The target is a RimJ/RimL family protein N-acetyltransferase from Shimia.

Target sequence: MYGFHALADVPPQLLLSQMNDPRVAEHLPLLRGAFDHAALERFLDGKAARWKGDGLGHWAIWHEGKFLGWGGFEKDGDVWDFGLVLVPEAFGHGGAIARQMVAFAQKDKRIDTIQFLLAPTRRSVKALERMGAVETEKARHDGQTFRRFLLNVS

Starting binder sequence: EVVPLPEEENEETALRNFKTYTRYFIEFMLEEIRRRRLGGNEEELEEFFEEELRIFFRWFRRYYRRHLR

Modelled complex:
């Protein structure tokens, strides 16, 4: 079973190591260049602000004593954006984690629609389609283009 | 609510967690020493280690206060 904890409960060096891993960074189109402690502090402050403002946010995800990454829900207009960033050793866990997070959303009164934004290089979306997500118009954020899927969970 | 809360810590789980966190710290240090080529500069290595250890200790102190006190 996956454990969901505060991002502040992750050792900073662990997060830096993962943020600077090229295999992780290639899936983070909004993060470029070397990621230092100052950048990490800004990242964590931003995530804490999303928790405060939206009422939901991102969790650190643990499994059997190993850090797997982070993810959760942040408000984007009328929908909730689901984000998931996994460490390379955890790439096989994405489907199970996403299913657990969708199950959470189905029970949460605040969430009607989940948005999934995928990098244009993402090749497989079968898991999203099996959950009932439907591709819509592409989205643009910070000059980047994303494939966009919506899943109604109300 | 399906968001899990951290289990209460006791001395045994705190030690297990500390071992886990320290392993990640060490792995980070080894990779950065290699990447930055610090192995041949003792002064630079000591400065880097001192700064990183200070950051790790500050984080653990906050972690401890949230979960063990």
């Amino acid at each position: 079973m996956y454990g969901f904890h505060a991002l502040a409960d992750v050792p900073p060096q662990l997060l830096l190591s993962q943020m600077n891993d090229p295999r992780v960074a290639e899936h983070l189109p909004l993060l470029r260049g070397a990621f230092d402690h100052a950048a990490l502090e800004r990242f964590l402050d931003g995530k804490a602000a999303r928790w405060k403002g939206d009422g939901l946010g991102h969790w650190a995800i643990w499994h059997e004593g190993k850090f797997l990454g982070w993810g959760g829900f942040e408000k984007d207009g009328d929908v909730w954006d689901f984000g998931l960033v996994l460490v390379p050793e955890a790439f096989g866990h994405g489907g199970a984690i996403a299913r657990q997070m969708v199950a959470f959303a189905q029970k949460d009164k605040r969430i009607d629609t989940i948005q999934f934004l995928l990098a244009p290089t993402r090749r497989s979306v079968k898991a999203l389609e099996r959950m009932g997500a439907v591709e819509t118009e592409k989205a643009r954020h910070d000059g980047q283009t994303f494939r966009r899927f919506l899943l109604n969970v109300s | 609510e399906v968001v899990p809360l951290p289990e209460e810590e006791n001395e045994e789980t705190a030690l297990r967690n500390f071992k886990t966190y320290t392993r990640y710290f060490i792995e980070f240090m080894l990779e950065e020493i290699r990447r930055r080529r610090l192995g041949g500069n003792e002064e630079e290595l000591e400065e880097f280690f001192e700064e990183e250890l200070r950051i790790f200790f500050r984080w653990f102190r906050r972690y401890y206060r949230r979960h063990l006190r």

All structures and binding effects described here are model predictions, and experiments might show something different.

## Variant 1: E1F, P4I and W59I

Three binder residues change: E1→F and P4→I in the N-terminal loop, and W59→I in helix 2. E1 has no stable contact, P4 rests on target F4, and W59 covers target D9 through P12 while hydrogen-bonding to the A8 and V10 backbone. The variant is predicted to bind far worse, with no reliable placement. Losing the broad tryptophan ring is a plausible cause, although the changes are not separated here.

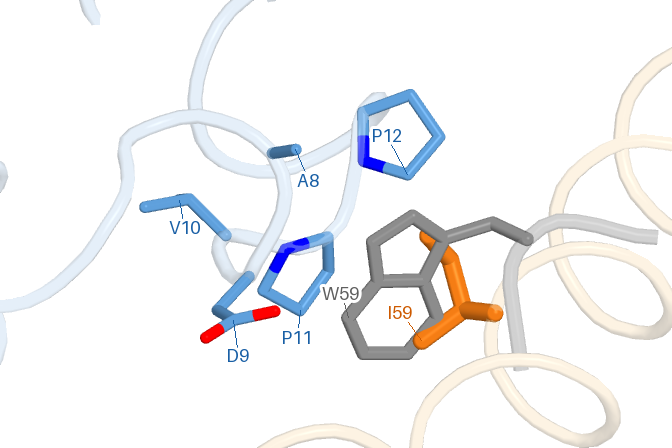
W59→I overlaid on the parent pose near target A8 through P12, with the old side chain gray, the new one orange and target residues blue. Throughout, dashed lines are the polar contacts of just the one model drawn; the text follows the consensus of the predictions, so the two can differ.

## Variant 2: V2F, P6T and E52H

The starting sequence receives V2→F and P6→T in the loop and E52→H in helix 2. V2 grazes target F104, P6 has no lasting partner, and E52 hydrogen-bonds to target Q13 and H37. Predicted binding is much worse, and the pose is uncertain. Histidine may fail to reproduce the glutamate's hydrogen bonds, but either loop change could also contribute.

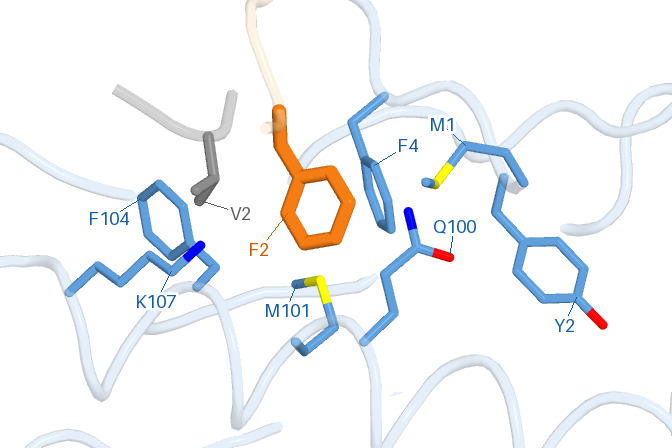
V2→F with target Y2, F4 and F104.

## Variant 3: V3A, F25Y and R66F

This variant combines V3→A, F25→Y in helix 1 and R66→F in helix 2. V3 brushes target F104, F25 lies against target Q13, and R66 forms a salt bridge with target D9 and a hydrogen bond to the A8 backbone. It is predicted to bind far worse and finds no dependable pose. Phenylalanine cannot supply the arginine's polar interactions, though their share of the loss is unknown.

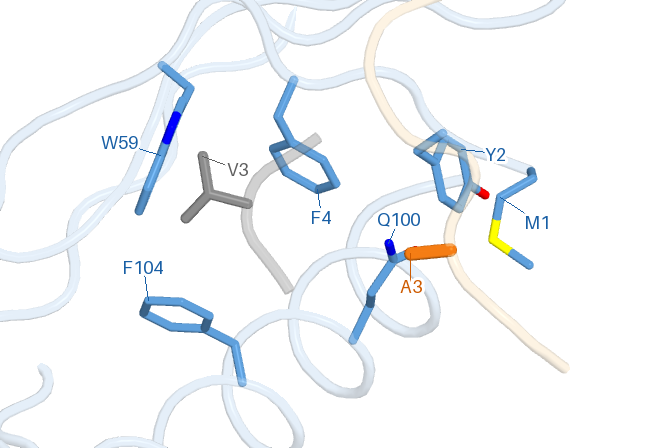
V3→A overlaid on the parent pose near target F4 and F104.

## Variant 4: T20N

T20→N alters a helix 1 residue that lightly touches target W62 and G65. The model predicts worse binding. N20 sits against G65 and hydrogen-bonds to its backbone, while binder W59 exchanges its backbone partners, target A8 and V10, for D9. The new bond apparently does not compensate for this rearrangement, and the starting sequence stays.

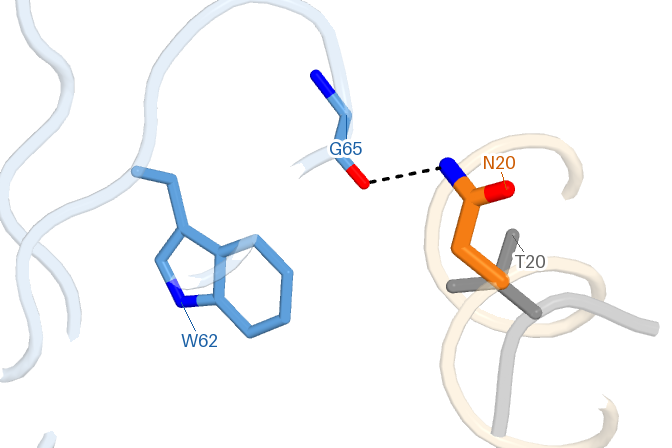
T20→N with target W62 and G65.

## Variant 5: P6G, R16A and Y21S

P6→G in the loop accompanies R16→A and Y21→S in helix 1. Neither P6 nor R16 has a stable contact, whereas Y21 presses against target P11 and W62. The combination is predicted to bind better and becomes the parent sequence.

The binder shifts on the target. S21 keeps the P11 contact, G6 skims target Y2, F4 and Q100, and A16 approaches G65. Binder V2 gains target A6 and W51, and V3 also reaches W51, while binder Y24 loses target W62 and its bond to the F67 backbone. Smaller side chains and a more flexible loop may permit this new fit, but no single change can be credited.

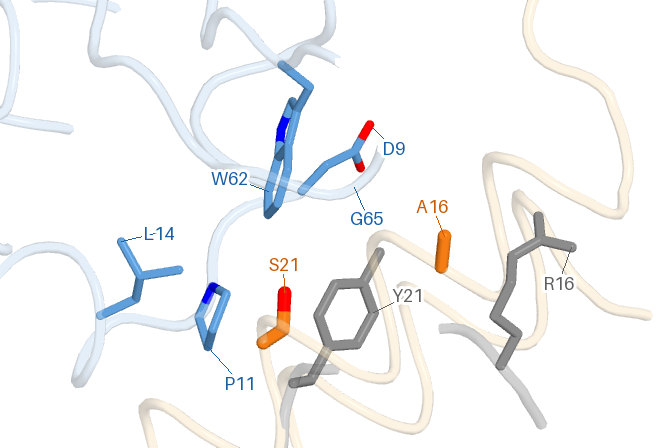
Y21→S and R16→A with target P11, W62 and G65.

## Variant 6: P4S

In the new parent sequence, P4→S replaces a loop proline that only grazes target F104. Binding is predicted to be worse. S4 has no stable partner, and neighboring V3 loses target L56, although binder W59 gains backbone hydrogen bonds. Proline may help by restraining the loop's shape.

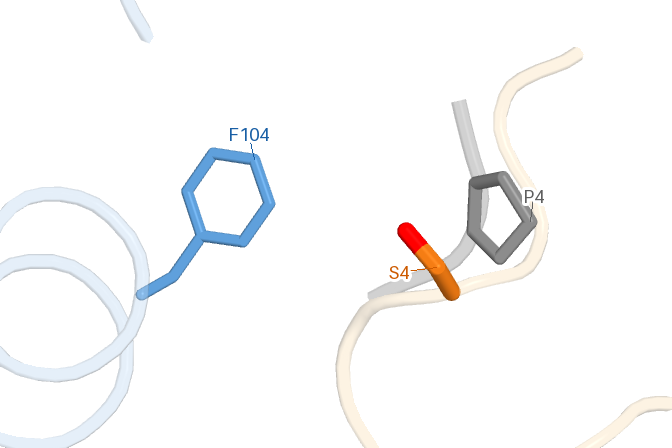
P4→S with target F104.

## Variant 7: E7I

E7→I places a branched hydrophobic side chain where the binder loop contacts target M1. Predicted binding is essentially unchanged, so E7 is retained. I7 makes only glancing contact with target Q100, suggesting that neither side chain contributes much.

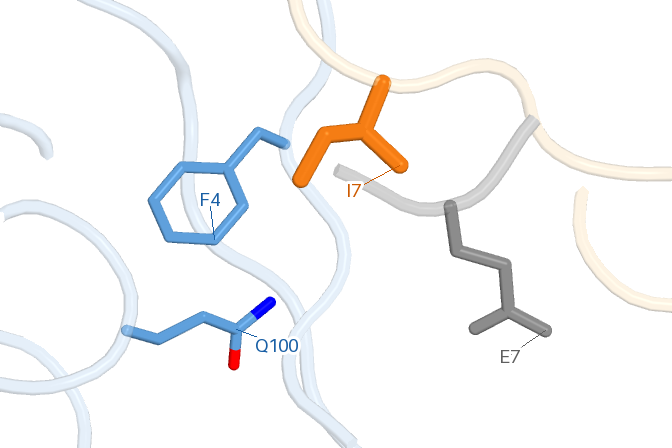
E7→I with target F4 and Q100, with the parent overlaid on the new pose.

## Variant 8: V3N

V3→N changes a loop residue that nestles against target W51, L56 and F104 and hydrogen-bonds through its backbone to target W59. This variant is predicted to bind worse. N3 instead contacts target F4 and bonds to its backbone, while binder V2 loses target W51 and binder E9 loses target H5. A polar amide probably suits the hydrophobic patch poorly, prompting the loop to rearrange.

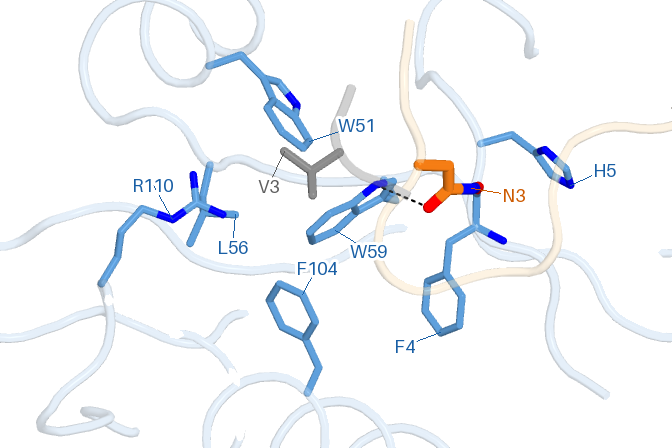
V3→N with target F4, W51, L56 and F104.

## Variant 9: W59I

Here W59→I is made alone. In the parent sequence, this tryptophan spans target D9 through P12 and hydrogen-bonds to the D9 backbone. The prediction is for far worse binding, without a credible pose. Isoleucine is hydrophobic but lacks both the flat ring and its NH donor, which this stretch appears to need. Such a loss could also account for variant 1.

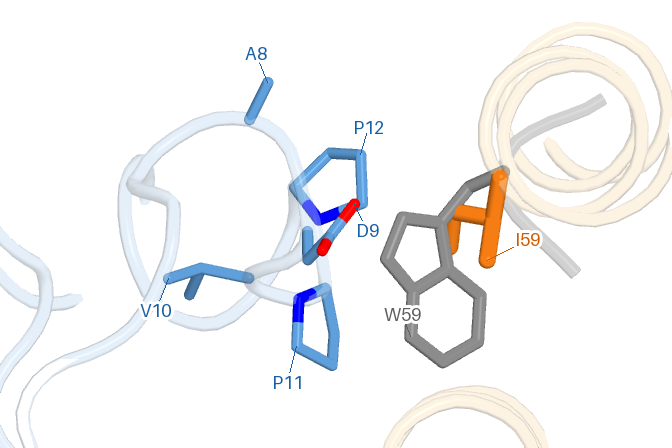
W59→I with target A8 through P12.

## Variant 10: F25T, E52Q and R62L

F25→T removes the ring lying on target Q13, E52→Q neutralizes the hydrogen-bond partner of target Q13 and H37, and R62→L removes a helix 2 donor to the target A8 backbone. Together they are predicted to bind much worse, and placement becomes unreliable. Packing and polar contacts are disturbed at once, so their effects cannot be separated.

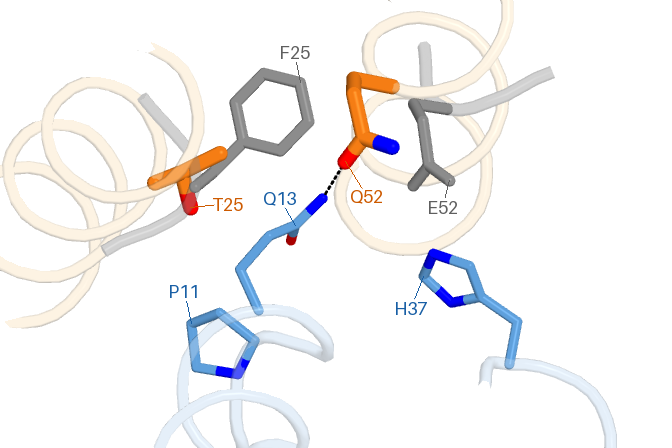
E52→Q and F25→T with target P11, Q13 and H37.

## Variant 11: V3I, G6E and F28E

V3→I and G6→E enlarge loop residues, the first on target W51, L56 and F104 and the second near target Y2, F4 and Q100. F28→E replaces a helix 1 ring resting on target Q13 and L16. The variant is predicted to bind far worse, with no settled pose. Charge beside L16 or crowding in the loop could be responsible.

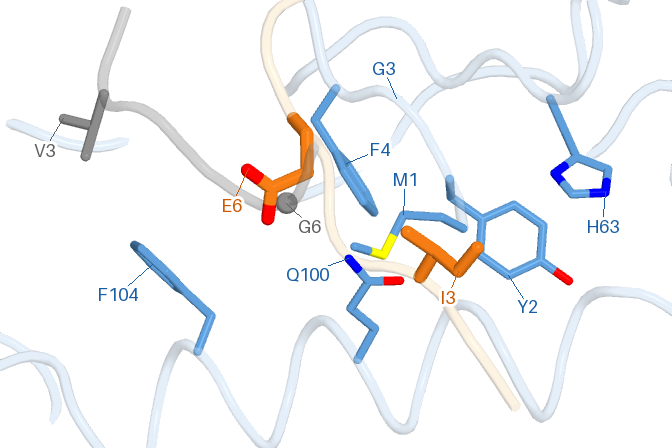
V3→I and G6→E overlaid on the parent pose near target Y2, F4, Q100 and F104.

## Variant 12: E1M

E1→M changes the binder's first residue, which just reaches target W51. Predicted binding is much worse. M1 touches W51 equally lightly, while binder V3 loses target L56 and F104. These modest differences do not explain so large a drop.

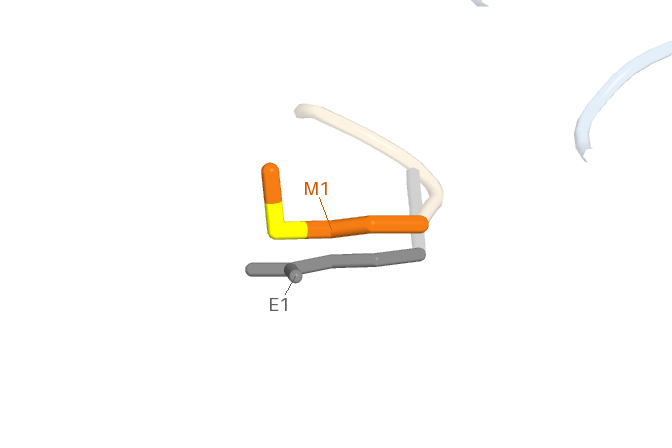
E1→M, with no target residue near enough to be drawn.

## Variant 13: E7L

E7→L puts leucine at the loop position that contacts target M1. The variant is predicted to bind about as well as the parent sequence, which is kept. L7 rests on target F4, while binder V3 loses target L56 and F104. As with isoleucine, added hydrophobicity here seems to bring no net benefit.

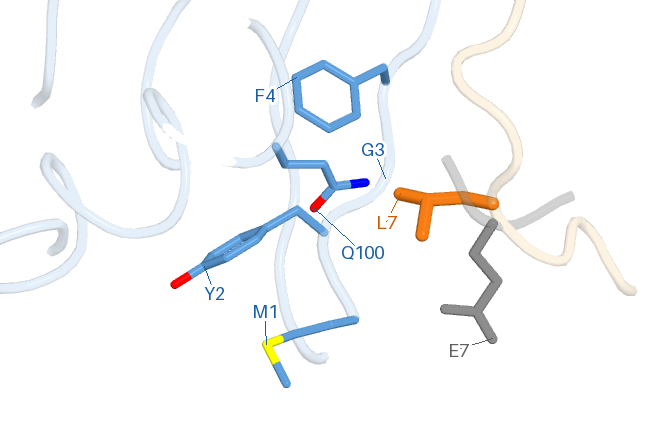
E7→L with target M1 and F4.

## Variant 14: A16E

A16→E introduces a longer, charged side chain where helix 1 skims target G65. It is predicted to bind worse. E16 finds no stable partner, binder T20 loses target W62, and binder F56 loses target P11. A small residue may let the helix sit closer, consistent with alanine replacing arginine in variant 5.

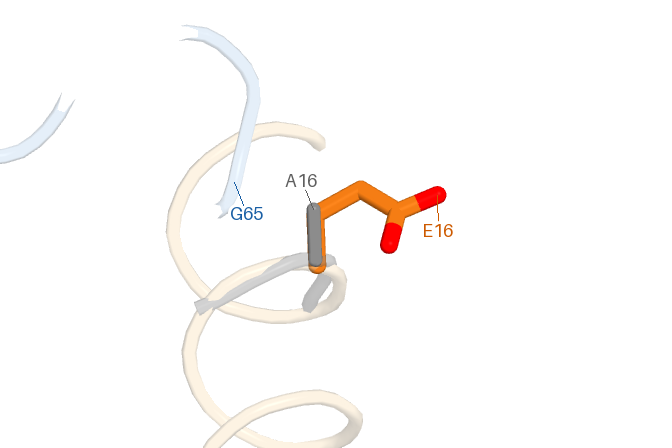
A16→E with target G65.

## Variant 15: F25H

F25→H exchanges the phenyl ring on target Q13 for a smaller, more polar ring. The model predicts far worse binding and cannot place the binder with confidence. Phenylalanine's nonpolar face may support both the Q13 contact and the binder's own packing. The earlier variants carrying tyrosine or threonine here fit that reading, although they include other changes.

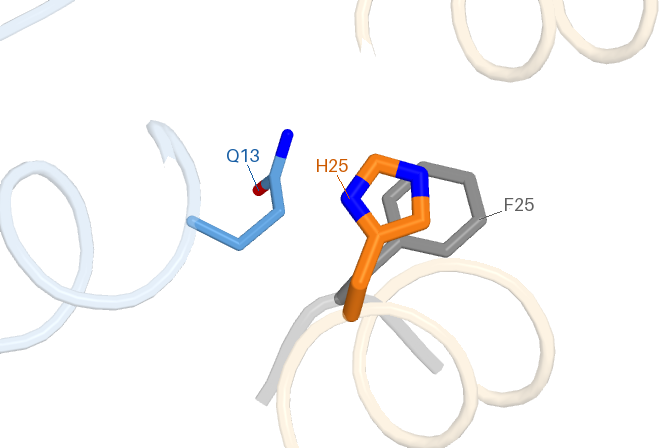
F25→H with target Q13.

## Variant 16: V3Q, F25Q and F28T

V3→Q, F25→Q and F28→T make three hydrophobic residues polar. V3 contacts target W51, L56 and F104, both rings lie on target Q13, and F28 also meets L16. Binding is predicted to be far worse, and no convincing pose emerges. Lost nonpolar packing is a likely cause, given the single changes at positions 3 and 25.

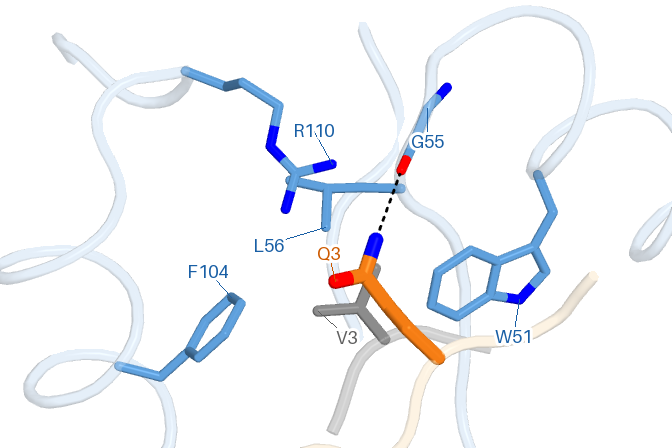
V3→Q with target W51, L56 and F104.

## Variant 17: V2L, V3Y and E52A

V2→L and V3→Y add bulk where the loop meets target A6, W51, L56, W59 and F104, while E52→A removes the carboxylate facing target Q13 and H37. This combination is predicted to bind much worse, with an uncertain pose. Alanine cannot form the side-chain hydrogen bonds, and the larger loop residues may fit poorly, but neither effect is isolated.

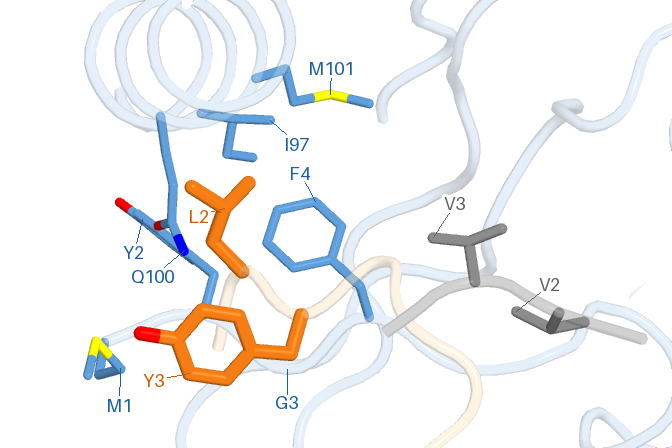
V3→Y and V2→L overlaid on the parent pose near target Y2, F4 and Q100.

## Variant 18: F56T

F56→T shortens a helix 2 residue that lies against target P11. The variant is predicted to bind far worse. T56 hydrogen-bonds to target Q13, but the P11 contact disappears and binder V3 leaves target W51, L56 and F104. Aromatic rings pack well against proline, and a new hydrogen bond seems a poor substitute.

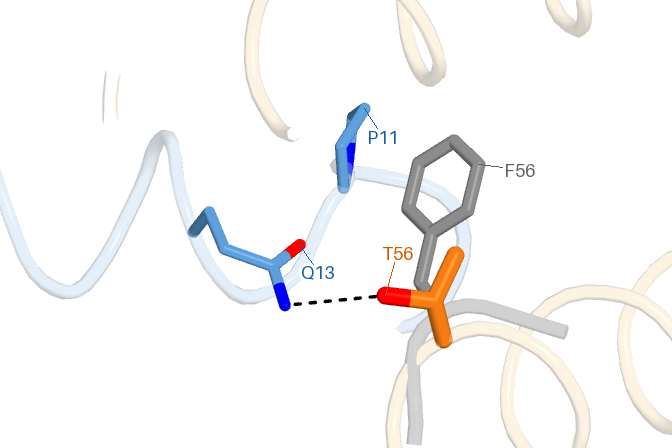
F56→T with target P11 and Q13.

## Variant 19: E9V

E9→V replaces a charged loop residue that rests on target H5. It is predicted to bind better and is carried forward. V9 keeps the H5 contact, binder L5 gains a backbone-to-backbone hydrogen bond with target F4, and the binder E7 backbone bonds to H5. Binder F28 gains target S17, while V3 gives up its packing on W51, L56 and F104. Valine favors extended backbones and may help the loop align with this target strand.

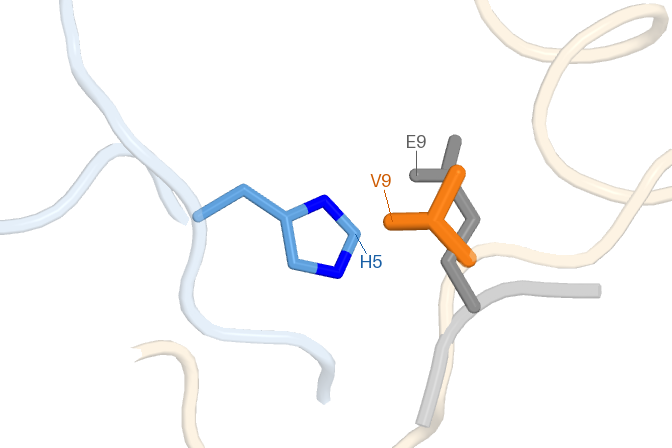
E9→V with target H5.

## The resulting design

Variant 19 is the best design overall, carrying P6→G, E9→V, R16→A and Y21→S. It has a confidently modelled interface and is predicted to bind far better than the starting sequence.

Final binder sequence: EVVPLGEEVNEETALANFKTSTRYFIEFMLEEIRRRRLGGNEEELEEFFEEELRIFFRWFRRYYRRHLR

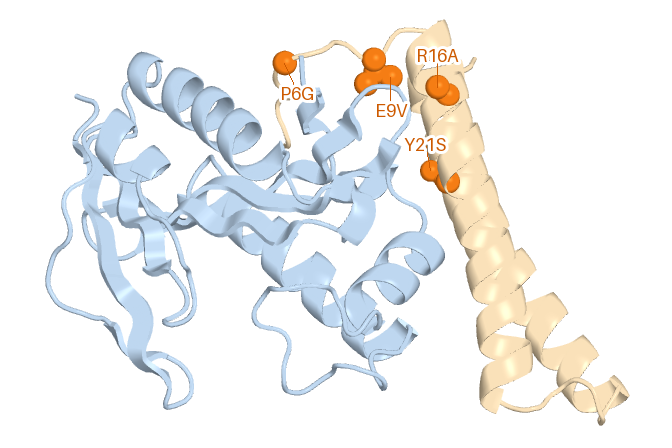
The final complex, with the target pale blue, the binder pale orange and side chains that differ from the start as orange spheres.

## What the predictions favor

The predictions favor large aromatic side chains along target D9 through Q13: binder W59 across D9 to P12, F56 on P11 and F25 on Q13. Each tested single replacement of these is predicted to bind far worse. Binder F28 extends the packing to target L16 and S17, and E52 hydrogen-bonds to target Q13 and H37. Both appear worth keeping, although they change only in combinations.

In the binder loop, the predictions favor backbone pairing with target Y2 and F4, with L5 against target F4, W59 and F104 and V9 on target H5. E1, V3 and P4 fare better than their replacements, while position 7 tolerates glutamate, isoleucine or leucine. Helix 1 does best with alanine at 16 and threonine at 20, near target G65 and W62. G6 and S21 are supported only as part of a group.

The changes to avoid are smaller or more polar replacements for the central rings, a polar residue at position 3 and glutamate at position 16. An added hydrogen bond, as with N3, N20 or T56, does not improve predicted binding when the surrounding fit is disturbed.